# Changing a nanobody against a Dabb family protein

The target was a Dabb family protein from Myxococcia, possibly a single domain of it.

Target sequence: MIERVVLIKLKPEFATDEQRAAIAETTAATLPQAEGVRALRIGTPADARTRRDWDLCLQVVLDDVDAVERYRVDRVHRAYADEFLKPLMAKIHVFNFERFEAVAVS

Starting nanobody, numbered sequentially along the chain: QVQLVESGGALVQPGGSLRLSCAASGFTSRAYILRWYRQAPGKEREWVAGMSVLVGTPSYEDSVKGRFTISRDDARNTVYLQMNSLKPEDTAVYYCNVLGRGNYWGQGTQVTVSS

The predicted pose of the binder on its target:
Amino acid sequence: MIERVVLIKLKPEFATDEQRAAIAETTAATLPQAEGVRALRIGTPADARTRRDWDLCLQVVLDDVDAVERYRVDRVHRAYADEFLKPLMAKIHVFNFERFEAVAVS
Amino acid sequence: QVQLVESGGALVQPGGSLRLSCAASGFTSRAYILRWYRQAPGKEREWVAGMSVLVGTPSYEDSVKGRFTISRDDARNTVYLQMNSLKPEDTAVYYCNVLGRGNYWGQGTQVTVSS
Repeated sequence: MIERVVLIKLKPEFATDEQRAAIAETTAATLPQAEGVRALRIGTPADARTRRDWDLCLQVVLDDVDAVERYRVDRVHRAYADEFLKPLMAKIHVFNFERFEAVAVS
Repeated sequence: QVQLVESGGALVQPGGSLRLSCAASGFTSRAYILRWYRQAPGKEREWVAGMSVLVGTPSYEDSVKGRFTISRDDARNTVYLQMNSLKPEDTAVYYCNVLGRGNYWGQGTQVTVSS
């Protein structure tokens, strides 16, 4: 399982509570339809320190690195990234991590 | 049920203008991206323009920037494509598309740019 983490800083004109929520809601409605998405979590800043550097966090769960490539070129993902997100963002950082989970002991 | 119906396609001369409409119904949310696509005979369907309803920022394919304008009228649930300075290469069937919790297509409307 791959945890794909995406950090997005928005252009100043979109870096408001209302616009972050609108972008998050649109992301939640569209991006899960992209090839290979097993789960999607979307975060907005929880504190002022985070908001200073970042406006959105996307966490995309994919099966493996081959699934990451299929997702990357998928038409729904490309439409989201190129047509919707790119005009709104100032910077983006993307990371793909192998998922490691701890099991809680009762 | 989501339904999209395009209208306004016509025969126009080069340099002319045309306004396409897409009447939308059955949406329960405004969390979607409105898109216009076109398909010329023997070619693949290509993206022309899009805008998010909630954010409102439009985007355009390079060959139509400055000539085409996407817009919407919330009160009428209608999406528009204003096409100015039309060229013969703009000849195509134009499709309205909505990407949200589903991916919905209209039937298409024919635009022909010819002398």

All structures and binding effects here are computed estimates that would need testing by experiment.

## Round 1: L54F/G100L

Carrying L54F/G100L, the binder was predicted to bind the target far less readily. In the starting design, L54 of CDR2 lay against target A22 and E25, while the backbone of G100 in CDR3 hydrogen-bonded to target Q33. The variant could not be placed reliably on the target. Both changes added bulk, so crowding at either site was plausible. The starting design remained the parent sequence.

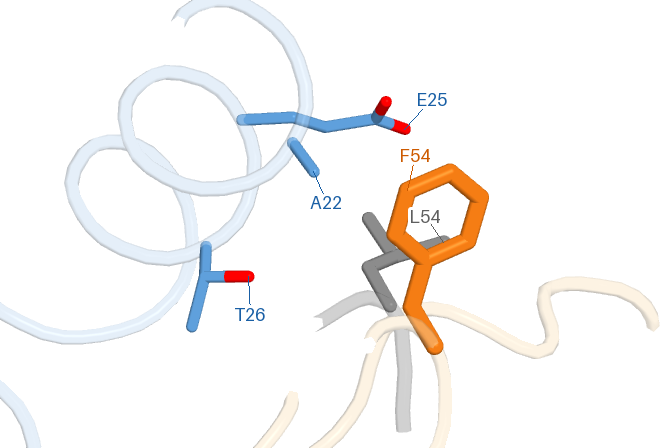
L54F overlaid on the earlier pose near target A22, E25 and T26, with the old side chain gray, the new one orange and target residues blue. Throughout, dashed lines are the polar contacts of just the one model drawn; the text counts only contacts that most of the models share.

## Round 2: S29F/A31T

Once S29F/A31T was introduced, the nanobody became a much weaker binder in the prediction. Both positions lay in CDR1, where S29 had grazed target E25 and A31 had rested against it. No dependable binding geometry emerged. An aromatic ring or a branched side chain may have fitted poorly beside that glutamate, and both changes were dropped.

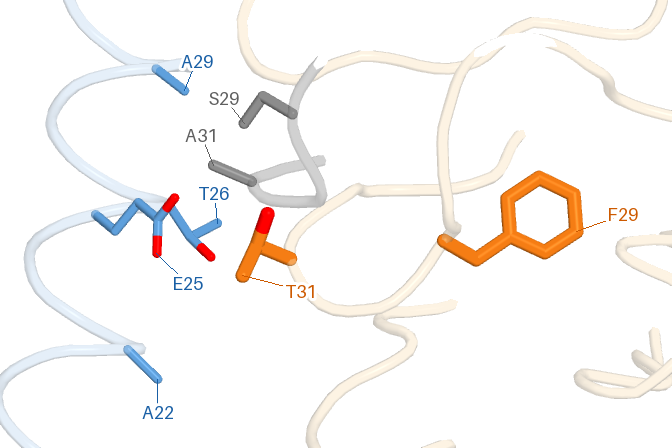
S29F/A31T beside target A22, E25, T26 and A29.

## Round 3: I33L/T57A

With I33L/T57A, the predicted interaction benefited. In CDR1, L33 kept the isoleucine's contacts with target T26, T30 and F84. In CDR2, T57 had touched target L88, whereas A57 met target F14. Binder L99 lost its packing against target T30.

Moving a branch in one side chain and removing a hydroxyl from another may have improved the fit to this largely nonpolar surface, though their contributions could not be separated. The variant became the parent sequence.

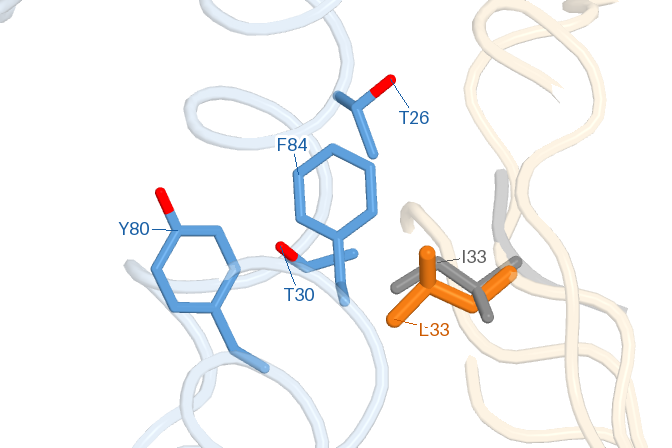
I33L among target T26, T30, Y80 and F84.

## Round 4: R30K/S59M

R30K/S59M probably made a worse binder, according to the calculation. Neither arginine nor lysine at CDR1 position 30 held a steady contact. In CDR2, S59 had hydrogen-bonded to the backbone of target E83, while M59 lay against target P87 instead. Binder L33 also lost target T30. The new nonpolar contact apparently did not repay those losses in this setting, and the parent sequence was retained.

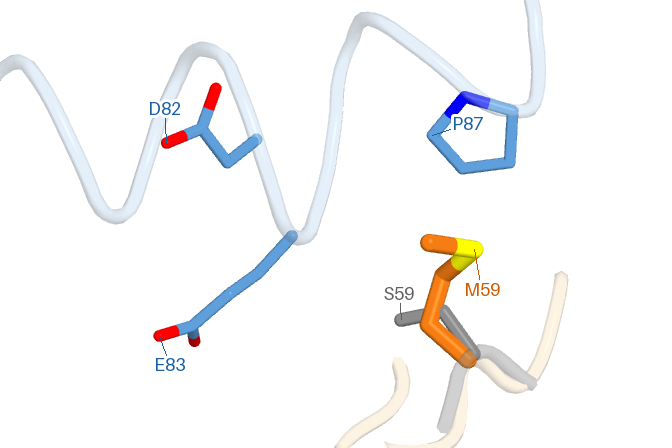
S59M near target D82, E83 and P87.

## Round 5: R30K/G100S

The binder bearing R30K/G100S was expected to engage the target far less readily. Binder R30 had no lasting partner, but G100 had supplied the backbone hydrogen bond to target Q33. The variant's placement was too uncertain to show what became of that bond, leaving so large an effect from modest changes unexplained. The pair was set aside.

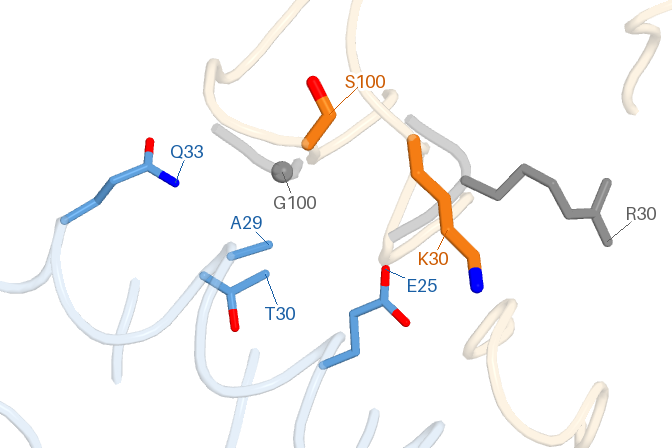
R30K/G100S overlaid on the earlier pose, with target E25, A29, T30 and Q33.

## Round 6: S52A/S59M

Introducing S52A/S59M gave a much weaker modelled binder. In CDR2, A52 sat against target F84 as the serine had, and M59 exchanged the serine's backbone hydrogen bond for packing on target E83 and P87. Binder A57 gained target L88, but L33 lost target T26 and T30, and framework W47 lost its hydrogen bond to target E83. These wider losses may have outweighed the added packing, and the parent sequence stood.

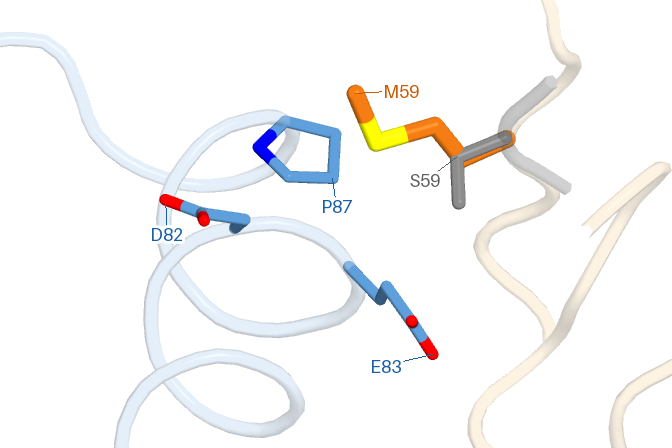
S59M alongside target D82, E83 and P87.

## Round 7: S52Y/A57G

For S52Y/A57G, the computed interaction suffered badly. The small CDR2 residues S52 and A57 had contacted target F84 and F14, respectively, and the variant found no convincing pose. Tyrosine may have needed more room than F84 allowed, while glycine removed the methyl group facing F14 and could have loosened the loop. Neither was kept.

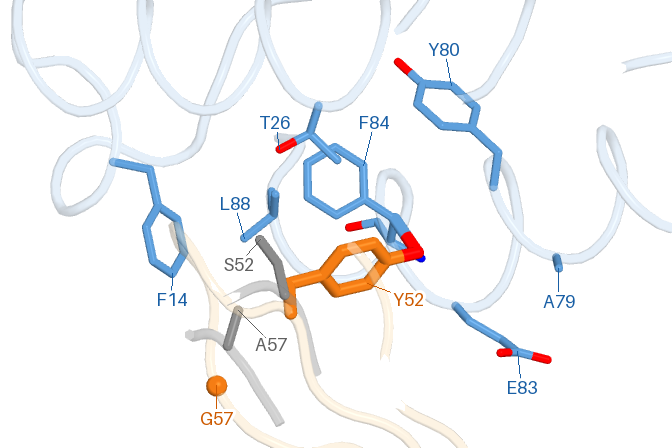
S52Y/A57G with target residues including F14, E83, F84 and L88.

## Round 8: S52L/L99I/R101K/G102T

S52L/L99I/R101K/G102T was predicted to be a far poorer binder. Binder S52 had adjoined target F84. In CDR3, L99 had brushed target T30, Q33, V76 and A79, R101 had brushed target A29 and Q33, and G102 had lightly met Q33. No trustworthy complex resulted. Bulk at position 52 was again a suspect, but the CDR3 changes could equally have been responsible. All were discarded.

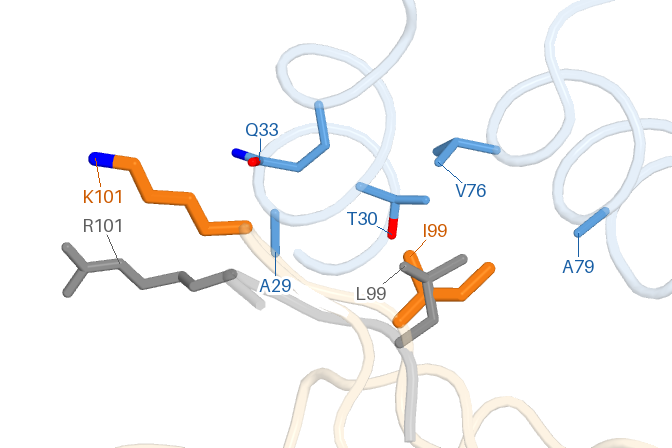
L99I/R101K near target A29, T30, Q33, V76 and A79.

## Round 9: G100A/G102K

With G100A/G102K in CDR3, the binder was computed to bind much less readily. A100 only skimmed target A29 and Q33, lacking the glycine's backbone hydrogen bond to Q33, and K102 gave up the light contact that G102 had with that residue. Binder L99 regained target T30. Losing the bond with no polar replacement may have been the cost, and the parent sequence was unchanged.

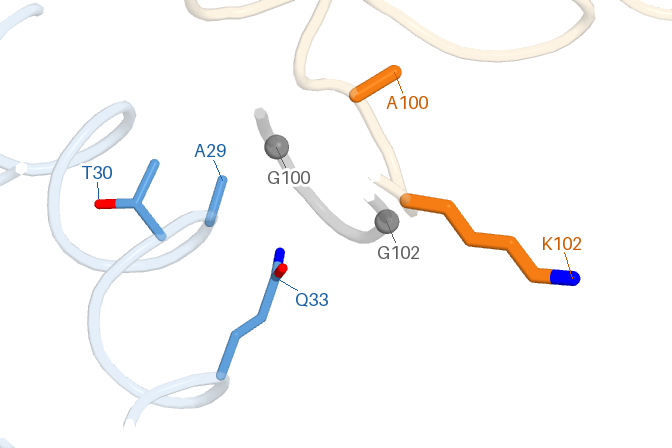
G100A/G102K beside target A29, T30 and Q33.

## Round 10: L99H/R101L

Once L99H/R101L was in place, predicted binding became far weaker. Both CDR3 residues had touched the target only lightly, around its A29, T30 and Q33, yet the variant could not be positioned with confidence. A polar ring replacing leucine, or a hydrophobic group replacing arginine, may have disturbed the loop itself. The changes were not adopted.

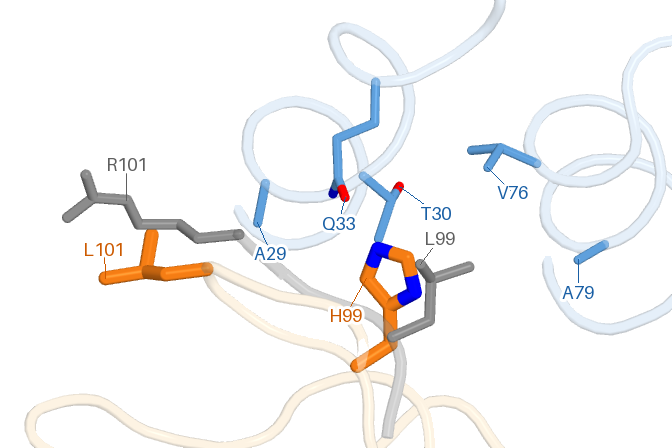
L99H/R101L overlaid on the earlier pose, with target A29, T30, Q33, V76 and A79.

## Round 11: G100S/N103E

In the G100S/N103E variant, the modelled interaction improved. In CDR3, N103 had only grazed target Q33, whereas E103 formed a salt bridge with target R75. S100 lost the glycine's hydrogen bond and lightly touched target A29, T30 and Q33, but the backbone of binder G102 now bonded to Q33. Binder L99 packed against target T30 again, although binder R35 came near the like-charged target R75.

G100S had fared poorly with R30K in round 5, so its effect seemed to depend on its company. Here the new charge pair and the relocated hydrogen bond offered a plausible explanation. This variant became the parent sequence.

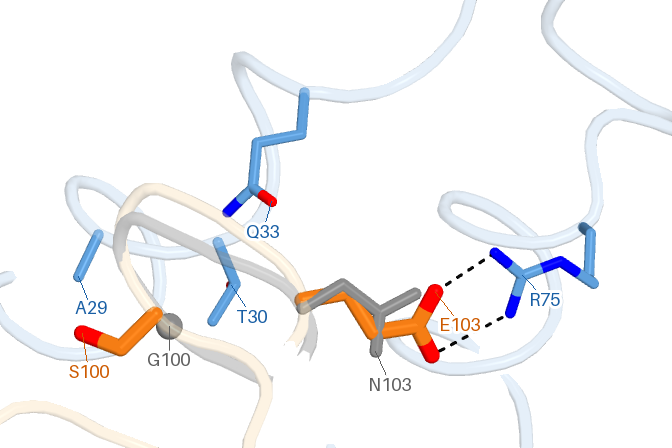
G100S/N103E with target A29, T30, Q33 and R75.

## Round 12: R30K/S52A/P58T/S59M

R30K/S52A/P58T/S59M was probably a better binder, by the computed estimate. K30 formed a salt bridge with target E25, where the arginine had been unengaged. A52 stayed against target F84, and M59 traded the serine's hydrogen bond for packing across target F84, P87 and L88. Binder Y32 settled against target E25, T26 and A29. Meanwhile binder A31 lost target E25, L33 lost target T30, and W47 lost its hydrogen bond to target E83.

All but P58T had appeared in unsuccessful rounds. Position 58 in CDR2 made no steady contact before or after, but removing proline may have let the neighboring methionine reach a broader hydrophobic patch. The altered CDR3 could also have mattered. The whole set was carried forward.

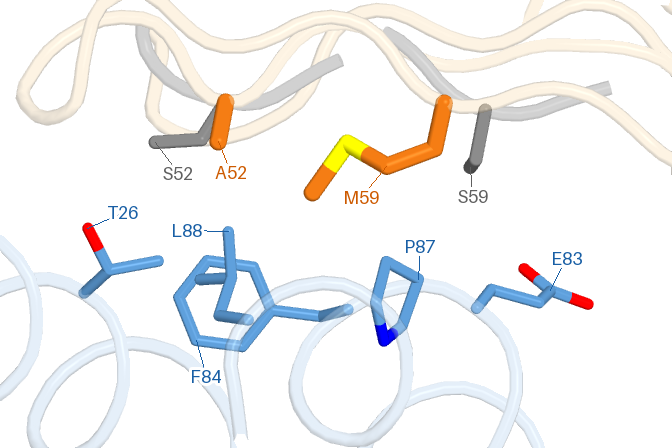
S52A/S59M near target T26, E83, F84, P87 and L88.

## Round 13: A52L/M59I

Carrying A52L/M59I, the binder was predicted to associate far less readily. Binder A52 and M59 had both contacted target F84, with methionine extending to target P87 and L88. No reliable pose remained. Leucine may have overfilled position 52, consistent with rounds 7 and 8, and branched isoleucine may have lacked methionine's reach. The parent sequence was kept.

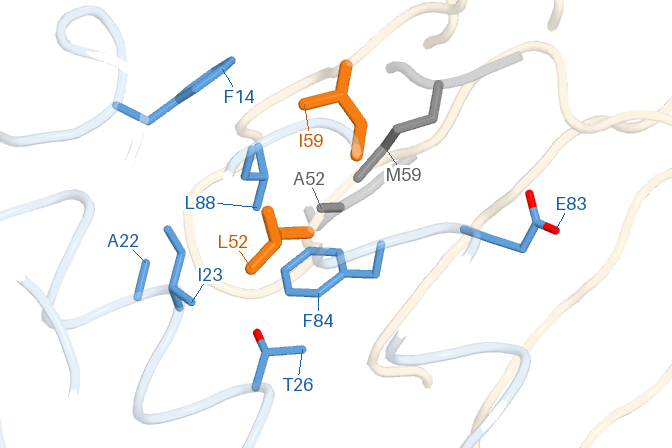
A52L/M59I with target residues including F14, E83, F84 and L88.

## Round 14: R35S/V55Y

Introducing R35S/V55Y produced a much weaker binder in the model. In CDR1, S35 reduced the arginine's salt bridge with target E83 to a hydrogen bond. In CDR2, V55 had nestled among target F14, A22, I23 and F84, its backbone bonded to target Q19. Y55 kept only F14 and I23 of these and added target L88.

The binder shifted: framework Y37 left target E83 for R75, L33 left target T26 and met A79, and Y32 gained target T30. The lost charge, an oversized ring, or both may have displaced it. The variant was rejected.

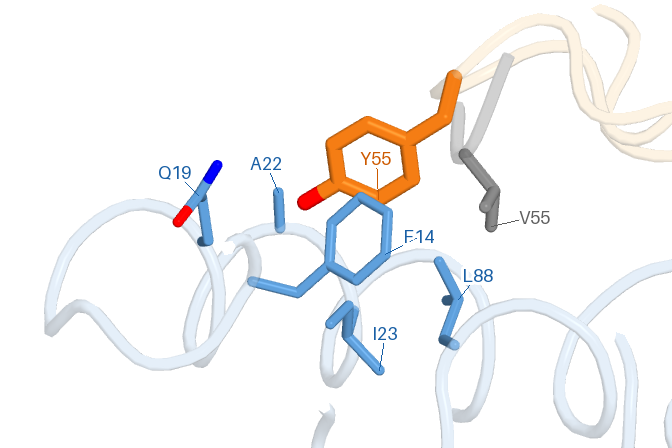
V55Y near target F14, Q19, A22, I23 and L88, with the old binder overlaid on the new pose.

## Round 15: L33I/M59S

With L33I/M59S, which restored the starting residues at both sites, the predicted interaction suffered greatly. I33 added target T30 to the leucine's contacts with T26 and F84, and S59 bonded to the backbone of target E83. Binder A31 and W47 recovered their earlier interactions, and L99 gained target V76.

However, methionine's hydrophobic packing vanished, as did the binder K30 salt bridge and the contacts of binder Y32 with target E25 and T26. These seemed worth more than the interactions recovered, and the parent sequence stayed.

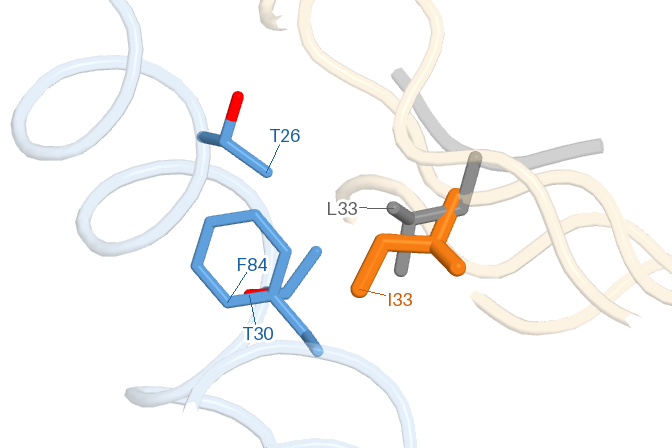
L33I among target T26, T30 and F84.

## Round 16: L33P/L99D

L33P/L99D was probably a far worse binder, as computed. Binder L33 had rested on target T26 and F84, and L99 on target T30. The variant had no credible placement. Proline could have distorted the backbone, and aspartate put a charge where a nonpolar side chain had packed. Neither change was retained.

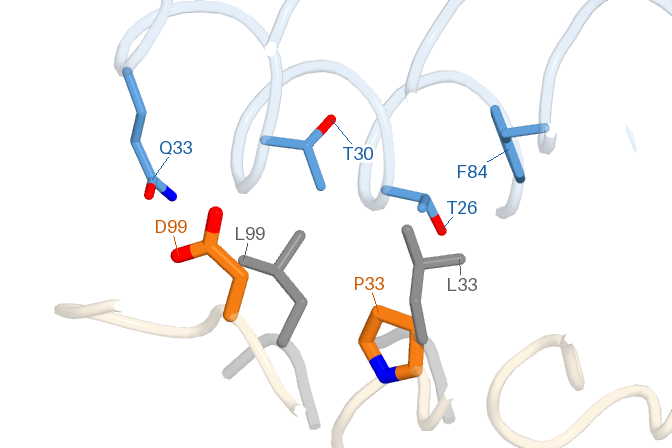
L33P/L99D overlaid on the earlier pose, with target T26, T30, Q33 and F84.

## The final design and what the target favored

The best design came from round 12 and carried R30K/I33L/S52A/T57A/P58T/S59M/G100S/N103E. It was predicted to bind far better than the starting nanobody, through a confidently modelled interface.

Final sequence: QVQLVESGGALVQPGGSLRLSCAASGFTSKAYLLRWYRQAPGKEREWVAGMAVLVGATMYEDSVKGRFTISRDDARNTVYLQMNSLKPEDTAVYYCNVLSRGEYWGQGTQVTVSS

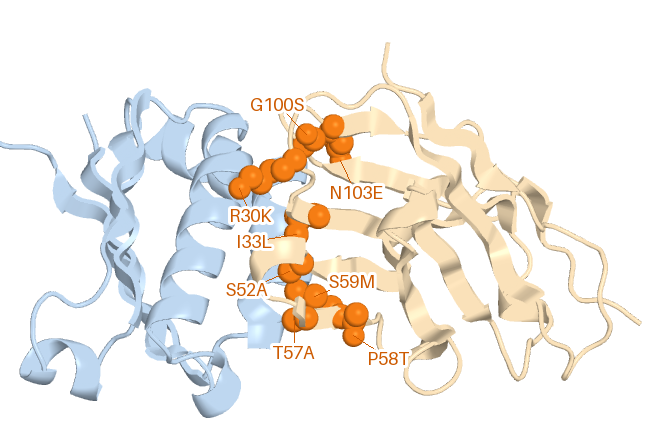
The whole final complex, with the target pale blue, the binder pale orange and side chains that differ from the start as orange spheres.

The predictions favored closely fitted nonpolar side chains on the target's helices around F14 and F84. On the binder, this meant leucine at 33 and 54, compact valine at 55, alanine at 52 and 57, and flexible methionine at 59. Binder Y32 and L99 extended the packing along target E25 to T30. Around this core they favored complementary charges: binder K30 with target E25, R35 with target E83, and E103 with target R75. Framework Y37 and W47 also supported target E83.

They disfavored variants with bulky residues at binder position 52, aromatic rings at 54 or 55, proline at 33, polar residues at 99, or loss of the arginine at 35. Each was tested alongside other changes, so these cautions remain inferences. K30, A52, M59 and S100 all appeared in both poorer and better variants, so the predictions favored them only in the right combination.